Engineer: The target is a DUF5405 domain-containing protein: MEYNGQQNSVVIDRWKTEHGSVYAIKTEKKDIFYVRSPKIQEIEAYQPLLQQSKFITYNIGLFKTCYLGGAPVPNDEATLKSIATQMMKTVEVVVSEVEKL

The starting antibody Fv, with heavy (HC) and light (LC) chains each numbered sequentially, is: VH: EVQLVESGAEVKKPGSSVKVSCKASGYTFTSHYTHWVRQAPGQGLEWMGGILPFFDVIYYAQKFQGRVTITADESTSTAYMELSSLRSEDTAVYYCAREIKYTPYGMDVWGQGTTVTVSS VL: QSALTQPASVSGSLGQSVTISCTGTSSDDGDNYVFSWYQQHPGKAPNLMIYETNRASGVSNRFSGSKSGNTASLTISGLQAEDEADYYCSSLVSATTLVFGGGTKLTVL

This is the structural model for those sequences.
């Protein structure tokens, strides 16, 4: 099954070498977006948005920061919100597992 | 007005080192690979290595491993390539080039080239 | 070690089309390659023309790129005198290594 923005394995392998974990976000429209995990410093830089209850802006900011490639980043804010929210669920799962000693 | 501007031509003796600078402007320097590519007279392009400063990633072509050092100064948006133990076959034009951010791969902005001549 | 093979030279007449090939040597399919194409006039820096199948900004639609397996092709239609130059392909060949092809001299007759 082919996705718009699907990358060759050599590109994905380079990203894994650079970032460790690389995630693919696939949509029903057959778009694929590749992201890395945010660094702790990046999460901390966006914290004021959470304190202001600007959760959508926070998610979109981190998505754009972590975007490596794939389908072009959408200009449509509803689509961008959905993709960014999907990315953040992945990050939250990883953090929850770590905290659960 | 994205630009890469390299340092001036150099004449070097065998056994010495050369350090070429590449100053970036008009974009976020640390978020792109900067590559070094050389071209000997009448020859093709040869990749030497590259740096991605934001993630502290540096790669070297195997041929140059041990002789080349690639660095970056984030405060001046400048990449550097230093080649040591120079030989006459190192006579070439040395280019820096920016890689496109977000795939697919390509070097979309090039410096003007720095001529390095190694002669006794 | 992976290499990219290009013909040493190609020629074509004004107004005709030419195609320059670039073939990887170590993979059985194209999943291990991501190609780009560069034009270089004498004494000038290389200039990105094509990355995979996309034209770089400002590049004429006379230039197109395609890929089949481990082979990329650059096609130049409606040849003009200024198209006479050296052409290089390039690719990632591993997570840590890039290579250039040997280059192709295009002569416009």
């Amino acid at each position: 099954m082919e996705y718009n923005g699907q990358q060759n394995s050599v590109v994905i392998d380079r990203w894994k070498t650079e970032h460790g974990s690389v995630y693919a976000i696939k949509t029903e429209k057959k778009d694929i977006f590749y992201v890395r995990s945010p660094k702790i410093q990046e999460i901390e830089a966006y914290q004021p948005l959470l304190q202001q209850s600007k959760f959508i802006t926070y998610n979109i900011g981190l998505f754009k920061t972590c975007y490596l490639g794939g389908a072009p980043v959408p200009n449509d804010e509803a689509t961008l919100k959905s993709i960014a929210t999907q990315m953040m669920k992945t990050v939250e799962v990883v953090v929850s597992e770590v905290e659960k000693l | 007005e994205v630009q890469l501007v390299e340092s001036g031509a150099e004449v070097k003796k065998p056994g010495s080192s050369v350090k070429v600078s590449c100053k970036a402007s008009g974009y976020t320097f640390t978020s792109h690979y900067t590559h070094w590519v050389r071209q000997a007279p009448g020859q093709g392009l040869e990749w030497m290595g590259g740096i991605l400063p934001f993630f502290d990633v540096i790669y070297y072509a195997q041929k140059f491993q041990g002789r080349v050092t690639i660095t970056a100064d984030e405060s001046t948006s400048t990449a550097y390539m230093e080649l040591s133990s120079l030989r006459s076959e190192d006579t070439a034009v040395y280019y820096c080039a920016r890689e496109i951010k977000y795939t697919p791969y390509g070097m979309d902005v090039w410096g003007q080239g720095t001529t390095v001549t190694v002669s006794s | 070690q992976s290499a990219l093979t290009q013909p040493a030279s190609v020629s074509g007449s004004l107004g005709q089309s030419v195609t320059i090939s670039c073939t990887g040597t170590s993979s059985d399919d194209g999943d291990n390659y991501v190609f780009s194409w560069y034009q270089q006039h004498p004494g000038k820096a290389p200039n990105l023309m094509i990355y995979e199948t996309n034209r770089a900004s400002g590049v004429s639609n006379r230039f197109s790129g395609s890929k089949s397996g481990n082979t990329a092709s650059l096609t130049i239609s409606g040849l003009q005198a200024e198209d006479e130059a050296d052409y290089y392909c390039s690719s990632l060949v591993s997570a840590t290594t890039l290579v250039f092809g040997g280059g192709t001299k295009l002569t416009v007759l």

Analyst: All structures and binding effects discussed here are predicted, not measured.

Engineer: How would you classify HC p.Tyr33Asp: affinity-enhancing, affinity-reducing or neutral?

Analyst: Strongly affinity-reducing, by prediction. The tyrosine rests against target Arg14 and Glu18 and hydrogen-bonds to the latter. With aspartate, no reliable binding pose emerges, perhaps because Glu18 repels it. The start remains the template, our best design so far.

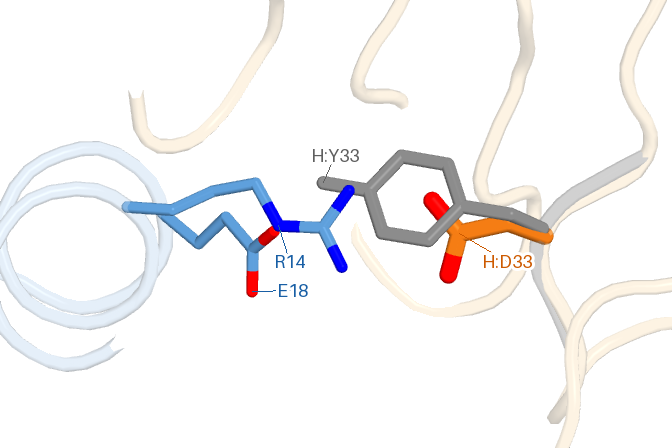
HC p.Tyr33Asp is overlaid on the template's pose, with the old side chain gray, the new one orange, and target Arg14 and Glu18 blue. The close-ups each come from a single predicted structure, whose polar contacts are dashed; only those that persist from model to model count as bonds in the text.

Engineer: Does HC p.Val57Arg + LC p.Val34Leu + LC p.Ala95Trp retain, exceed or fall short of the template's binding?

Analyst: It is predicted to fall short. In the template, HC Val57 meets target Glu18, LC Val34 meets target Val11, and LC Ala95 meets target Asp13 and Arg14. Larger residues may crowd these sites, but the candidate's placement is uncertain.

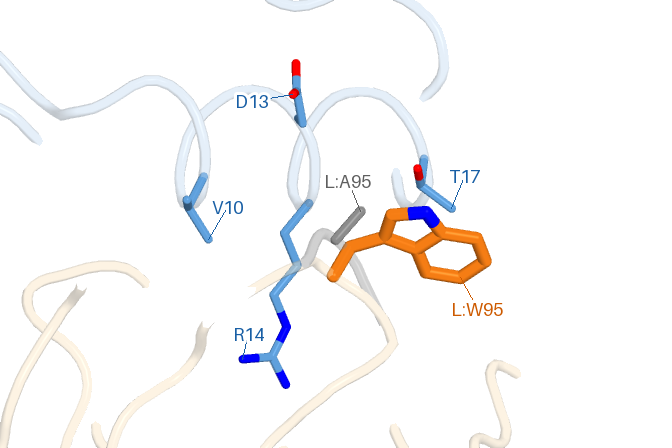
LC p.Ala95Trp is shown with target Val10, Asp13, Arg14 and Thr17.

Engineer: Should LC p.Asp31Gly be avoided?

Analyst: Not necessarily; it's predicted to be neutral, and the template stays. Aspartate lies against target Asn8 and Ser9 and hydrogen-bonds to Ser9, whereas glycine only grazes Asn8. LC Leu92 also loses target Val11. The contacts don't explain why this costs so little.

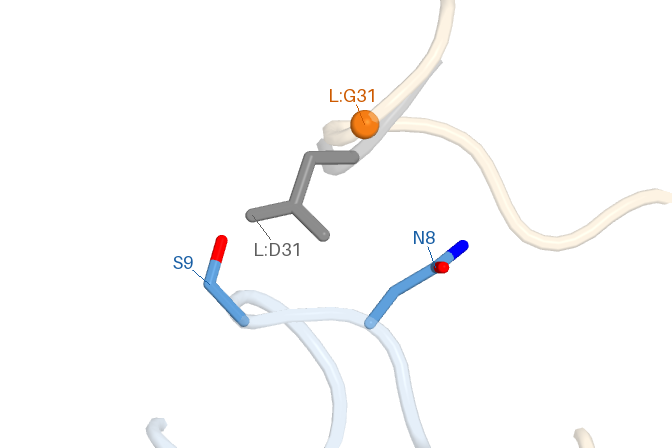
LC p.Asp31Gly is shown with target Asn8 and Ser9.

Engineer: If we make HC p.Glu99Arg + LC p.Tyr33Phe, do we lose affinity?

Analyst: Yes, predicted affinity falls sharply, with no dependable pose. HC Glu99 forms a salt bridge with target Arg14, which arginine would probably repel. LC Tyr33 bonds to target Asn8 through its backbone, as phenylalanine could, so the charge reversal is the likelier cause, though it isn't isolated.

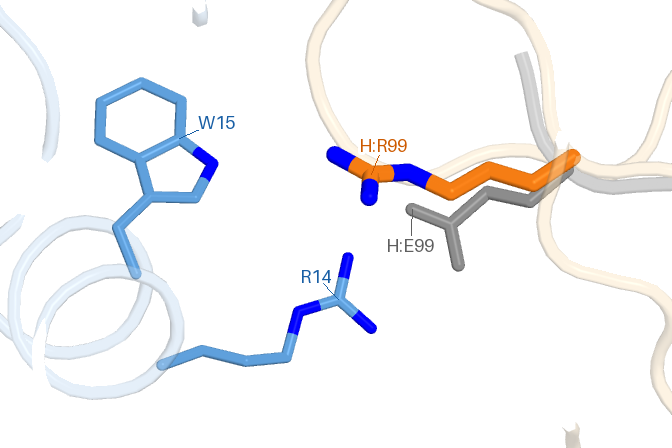
HC p.Glu99Arg is overlaid on the template's pose beside target Arg14 and Trp15.

Engineer: Would HC p.Thr103Tyr + LC p.Ala95Glu help or hurt the interaction?

Analyst: Hurt badly, in the model. HC Thr103 sits against target Trp15, and LC Ala95 against target Asp13 and Arg14. The candidate can't be placed reliably; bulk near Trp15 or an acid near Asp13 could be responsible.

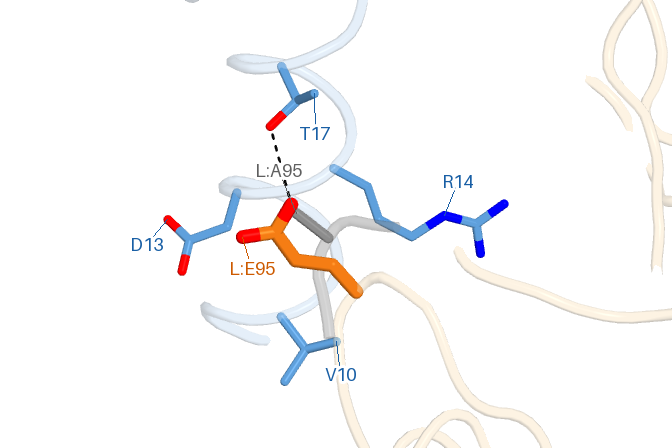
LC p.Ala95Glu is shown with target Val10, Asp13, Arg14 and Thr17.

Engineer: Say whether LC p.Gly30Asp + LC p.Tyr33Glu + LC p.Glu52Thr raises binding.

Analyst: It doesn't; it greatly lowers predicted binding. The original residues gather around target Asn8, with LC Tyr33 bonding through its backbone and the others just brushing it. Without a trustworthy new pose, the cause stays unclear.

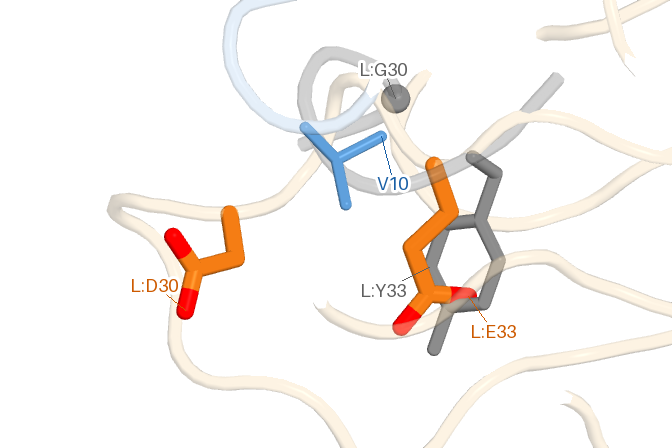
LC p.Tyr33Glu + LC p.Gly30Asp is shown with target Val10.

Engineer: How does HC p.Val57Tyr classify?

Analyst: Neutral, by prediction. Tyrosine keeps this CDR-H2 position against target Glu18 and adds a hydrogen bond to its backbone, while LC Ala95 loses target Arg14. These changes may cancel. The template keeps valine.

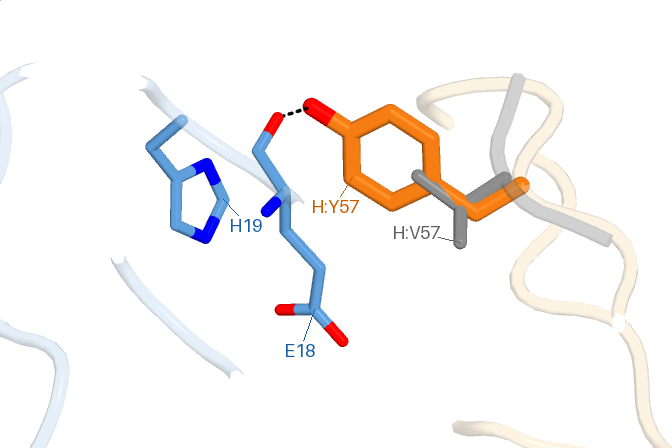
HC p.Val57Tyr is shown with target Glu18 and His19.

Engineer: Does HC p.Phe54Gly retain, exceed or fall short of the template's binding?

Analyst: It is predicted to exceed it. Phenylalanine only skims target Arg36, Lys39 and Glu42, whereas glycine's backbone hydrogen-bonds to Lys39. Removing a greasy ring from this charged patch may let CDR-H2 settle better. This candidate becomes the template.

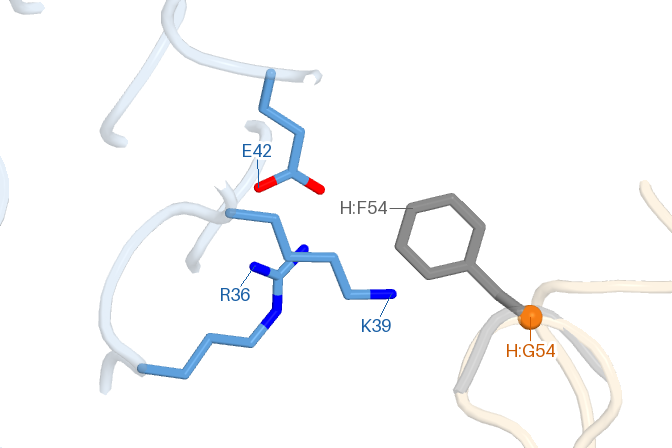
HC p.Phe54Gly is shown with target Arg36, Lys39 and Glu42.

Engineer: Should HC p.Thr103Pro + LC p.Leu98Trp be avoided?

Analyst: No, it boosts predicted binding, and both edits carry forward. Neither old residue has a stable target contact in this template. Proline nestles against target Gln7 and Trp15, and tryptophan grazes target Arg14. HC Tyr105 gains a hydrogen bond to Trp15 and contact with target Val11, which LC Val34 loses. Proline may brace CDR-H3, but neither edit can take sole credit.

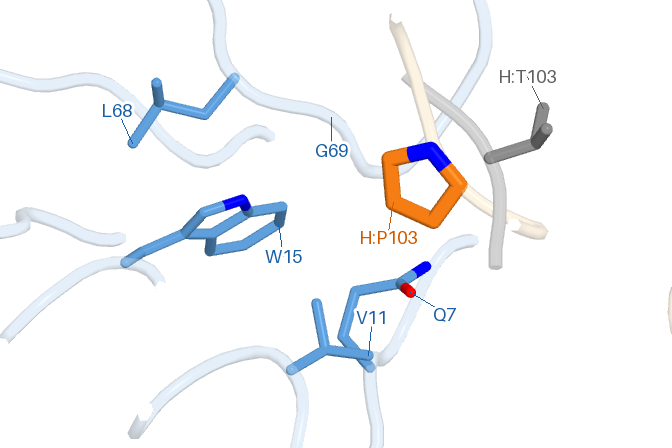
HC p.Thr103Pro is shown with target Gln7, Val11, Trp15, Leu68 and Gly69.

Engineer: With HC p.Phe55Tyr + HC p.Tyr102Leu + LC p.Ser94Met, do we lose affinity?

Analyst: Yes, computed affinity falls. HC position 55 keeps target Lys39 but loses His19 and Arg36, and HC position 102 keeps target Tyr67 but loses Leu68. LC position 94 hardly reaches target Val10 either way. HC Gly54's bond to Lys39 and HC Val57's contact with target Glu18 also vanish, suggesting a looser fit.

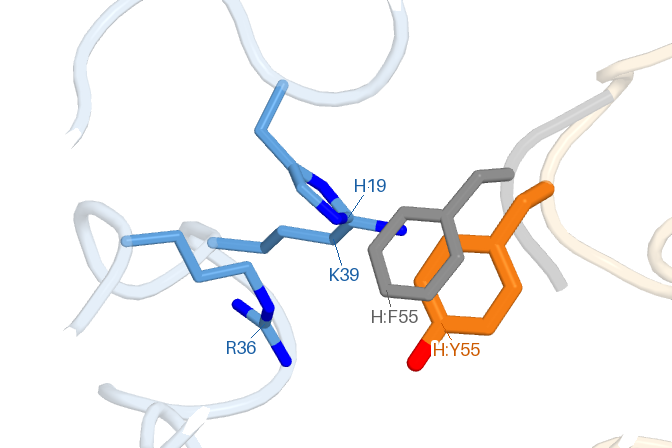
HC p.Phe55Tyr is shown with target His19, Arg36 and Lys39.

Engineer: Would HC p.Ser31Thr + HC p.Tyr33Val + HC p.Phe55Asn help or hurt?

Analyst: Help, by prediction, making this the template. HC Asn55 trades the ring's packing for hydrogen bonds to target His19 and the Glu18 backbone. HC Val33 only brushes target Arg14 and Glu18, and HC position 31 still makes no lasting contact. HC Leu52 and Tyr59 now press against Glu18, Tyr59 also hydrogen-bonding to it while leaving target Thr17. LC Ala95 loses Arg14. Smaller residues may let CDR-H2 close around Glu18, though the edits aren't separated.

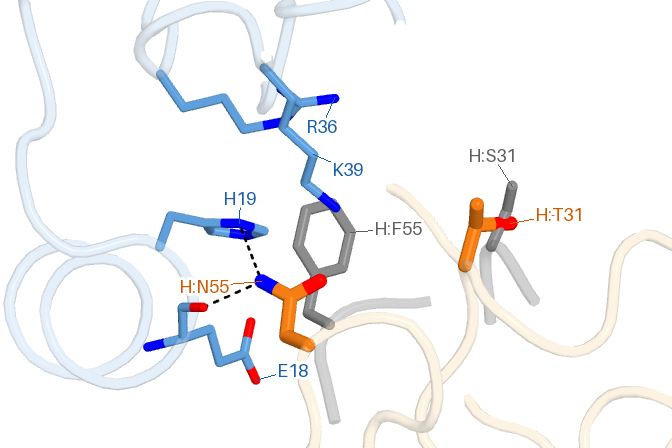
HC p.Phe55Asn + HC p.Ser31Thr is shown with target Glu18, His19, Arg36 and Lys39.

Engineer: Say whether HC p.Tyr59Arg + LC p.Thr96Asn raises binding.

Analyst: It doesn't; modelled binding drops. Despite its complementary charge, arginine gives up tyrosine's hold on target Glu18 and merely grazes target Thr17. LC position 96 goes from brushing Thr17 to resting on target Arg14, which LC Trp98 loses. Releasing Glu18 plausibly contributes.

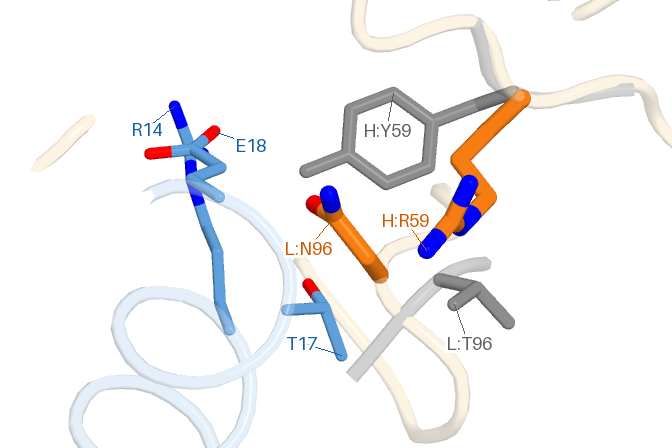
HC p.Tyr59Arg + LC p.Thr96Asn is shown with target Arg14, Thr17 and Glu18.

Engineer: Classify HC p.Tyr59Trp + HC p.Tyr105Trp + LC p.Asp31Trp.

Analyst: Strongly affinity-reducing, in the model. The tryptophans keep or extend packing, and LC Trp31 adds a backbone bond to target Asn8. However, the old residues' hydrogen bonds to target Glu18, Trp15 and Ser9, respectively, disappear. Bulk seems a poor substitute for this set of polar contacts.

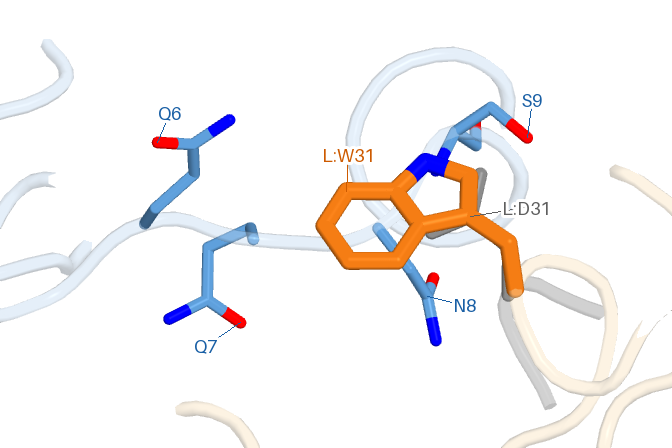
LC p.Asp31Trp is shown with target Gln6, Gln7, Asn8 and Ser9.

Engineer: Does HC p.Asn55Lys + LC p.Asn32Phe + LC p.Leu92Glu retain, exceed or fall short of the template's binding?

Analyst: It is expected to fall far short. Lysine forfeits asparagine's hydrogen bonds and brings positive charge near target Arg36 and Lys39. LC Phe32 gains packing and a backbone bond with target Asn8, while LC Tyr33 loses its own bond there. LC Glu92 turns leucine's contact with target Arg14 into a salt bridge, apparently too little to compensate.

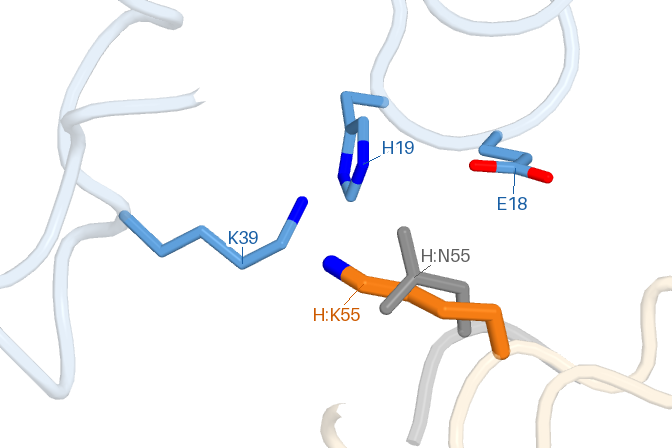
HC p.Asn55Lys is shown with target Glu18, His19 and Lys39.

Engineer: Should HC p.Val57Lys + HC p.Tyr102Arg be avoided?

Analyst: Yes, predicted binding drops. Lysine bonds to the target backbone at Thr17, arginine does so at Tyr67 and Leu68, and LC Asp31 gains backbone bonds with target Ser9. But HC position 102 no longer packs against Leu68, nor HC Tyr59 against target Glu18, which may outweigh those gains.

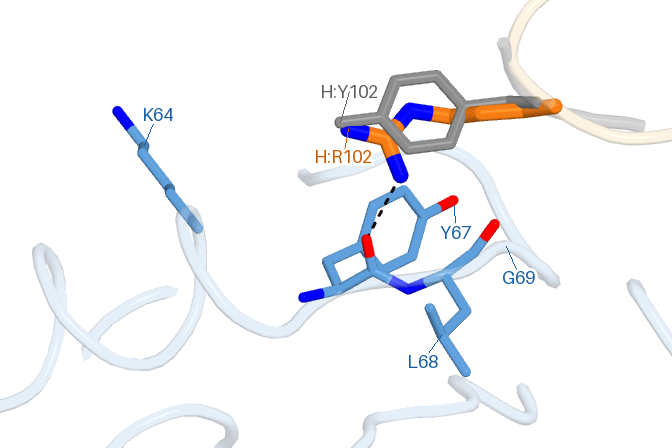
HC p.Tyr102Arg is shown with target Lys64, Tyr67, Leu68 and Gly69.

Engineer: If we make LC p.Tyr33Asn, do we lose affinity?

Analyst: Yes, computed affinity falls. The backbone bond to target Asn8 goes, leaving faint contact with Asn8 and Val10. LC Asp31 also loses its Asn8 packing and its bonds to target Ser9, so the ring may support CDR-L1's shape.

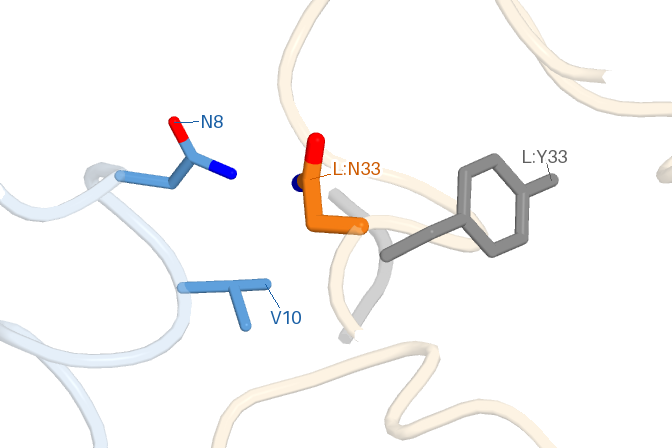
LC p.Tyr33Asn is shown with target Asn8 and Val10.

Engineer: Which candidate ranks best overall?

Analyst: The one carrying HC p.Ser31Thr + HC p.Tyr33Val + HC p.Phe54Gly + HC p.Phe55Asn + HC p.Thr103Pro + LC p.Leu98Trp. It is predicted to bind far better than the start, with a confidently modelled interface.

Its sequence is: VH: EVQLVESGAEVKKPGSSVKVSCKASGYTFTTHVTHWVRQAPGQGLEWMGGILPGNDVIYYAQKFQGRVTITADESTSTAYMELSSLRSEDTAVYYCAREIKYPPYGMDVWGQGTTVTVSS VL: QSALTQPASVSGSLGQSVTISCTGTSSDDGDNYVFSWYQQHPGKAPNLMIYETNRASGVSNRFSGSKSGNTASLTISGLQAEDEADYYCSSLVSATTWVFGGGTKLTVL

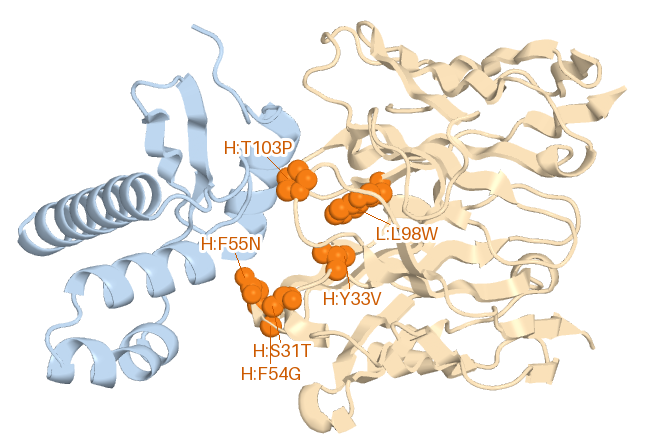
The final complex shows the target pale blue, the binder pale orange, and side chains differing from the start as orange spheres.

Engineer: What does this target want from a binder?

Analyst: The predictions favor surrounding its helical Arg14, Trp15 and Glu18. Arg14 takes an acid, HC Glu99, plus packing from HC Tyr105, LC Leu92 and LC Trp98. Trp15 takes compact HC Pro103 and a hydrogen bond from HC Tyr105. Glu18 suits uncharged hydrogen-bonding partners, HC Asn55 and Tyr59, flanked by nonpolar HC Leu52 and Val57.

Farther out, they favor glycine at HC 54, tyrosine at HC 102 against target Tyr67 and Leu68, and tyrosine at LC 33 near target Asn8. They disfavor aspartate at HC 33 and asparagine at LC 33. Less certainly, since these edits come in combinations, they argue against positive charge at HC 55, 57, 59, 99 or 102, larger residues at LC 95, and trading hydrogen-bonding side chains for tryptophan.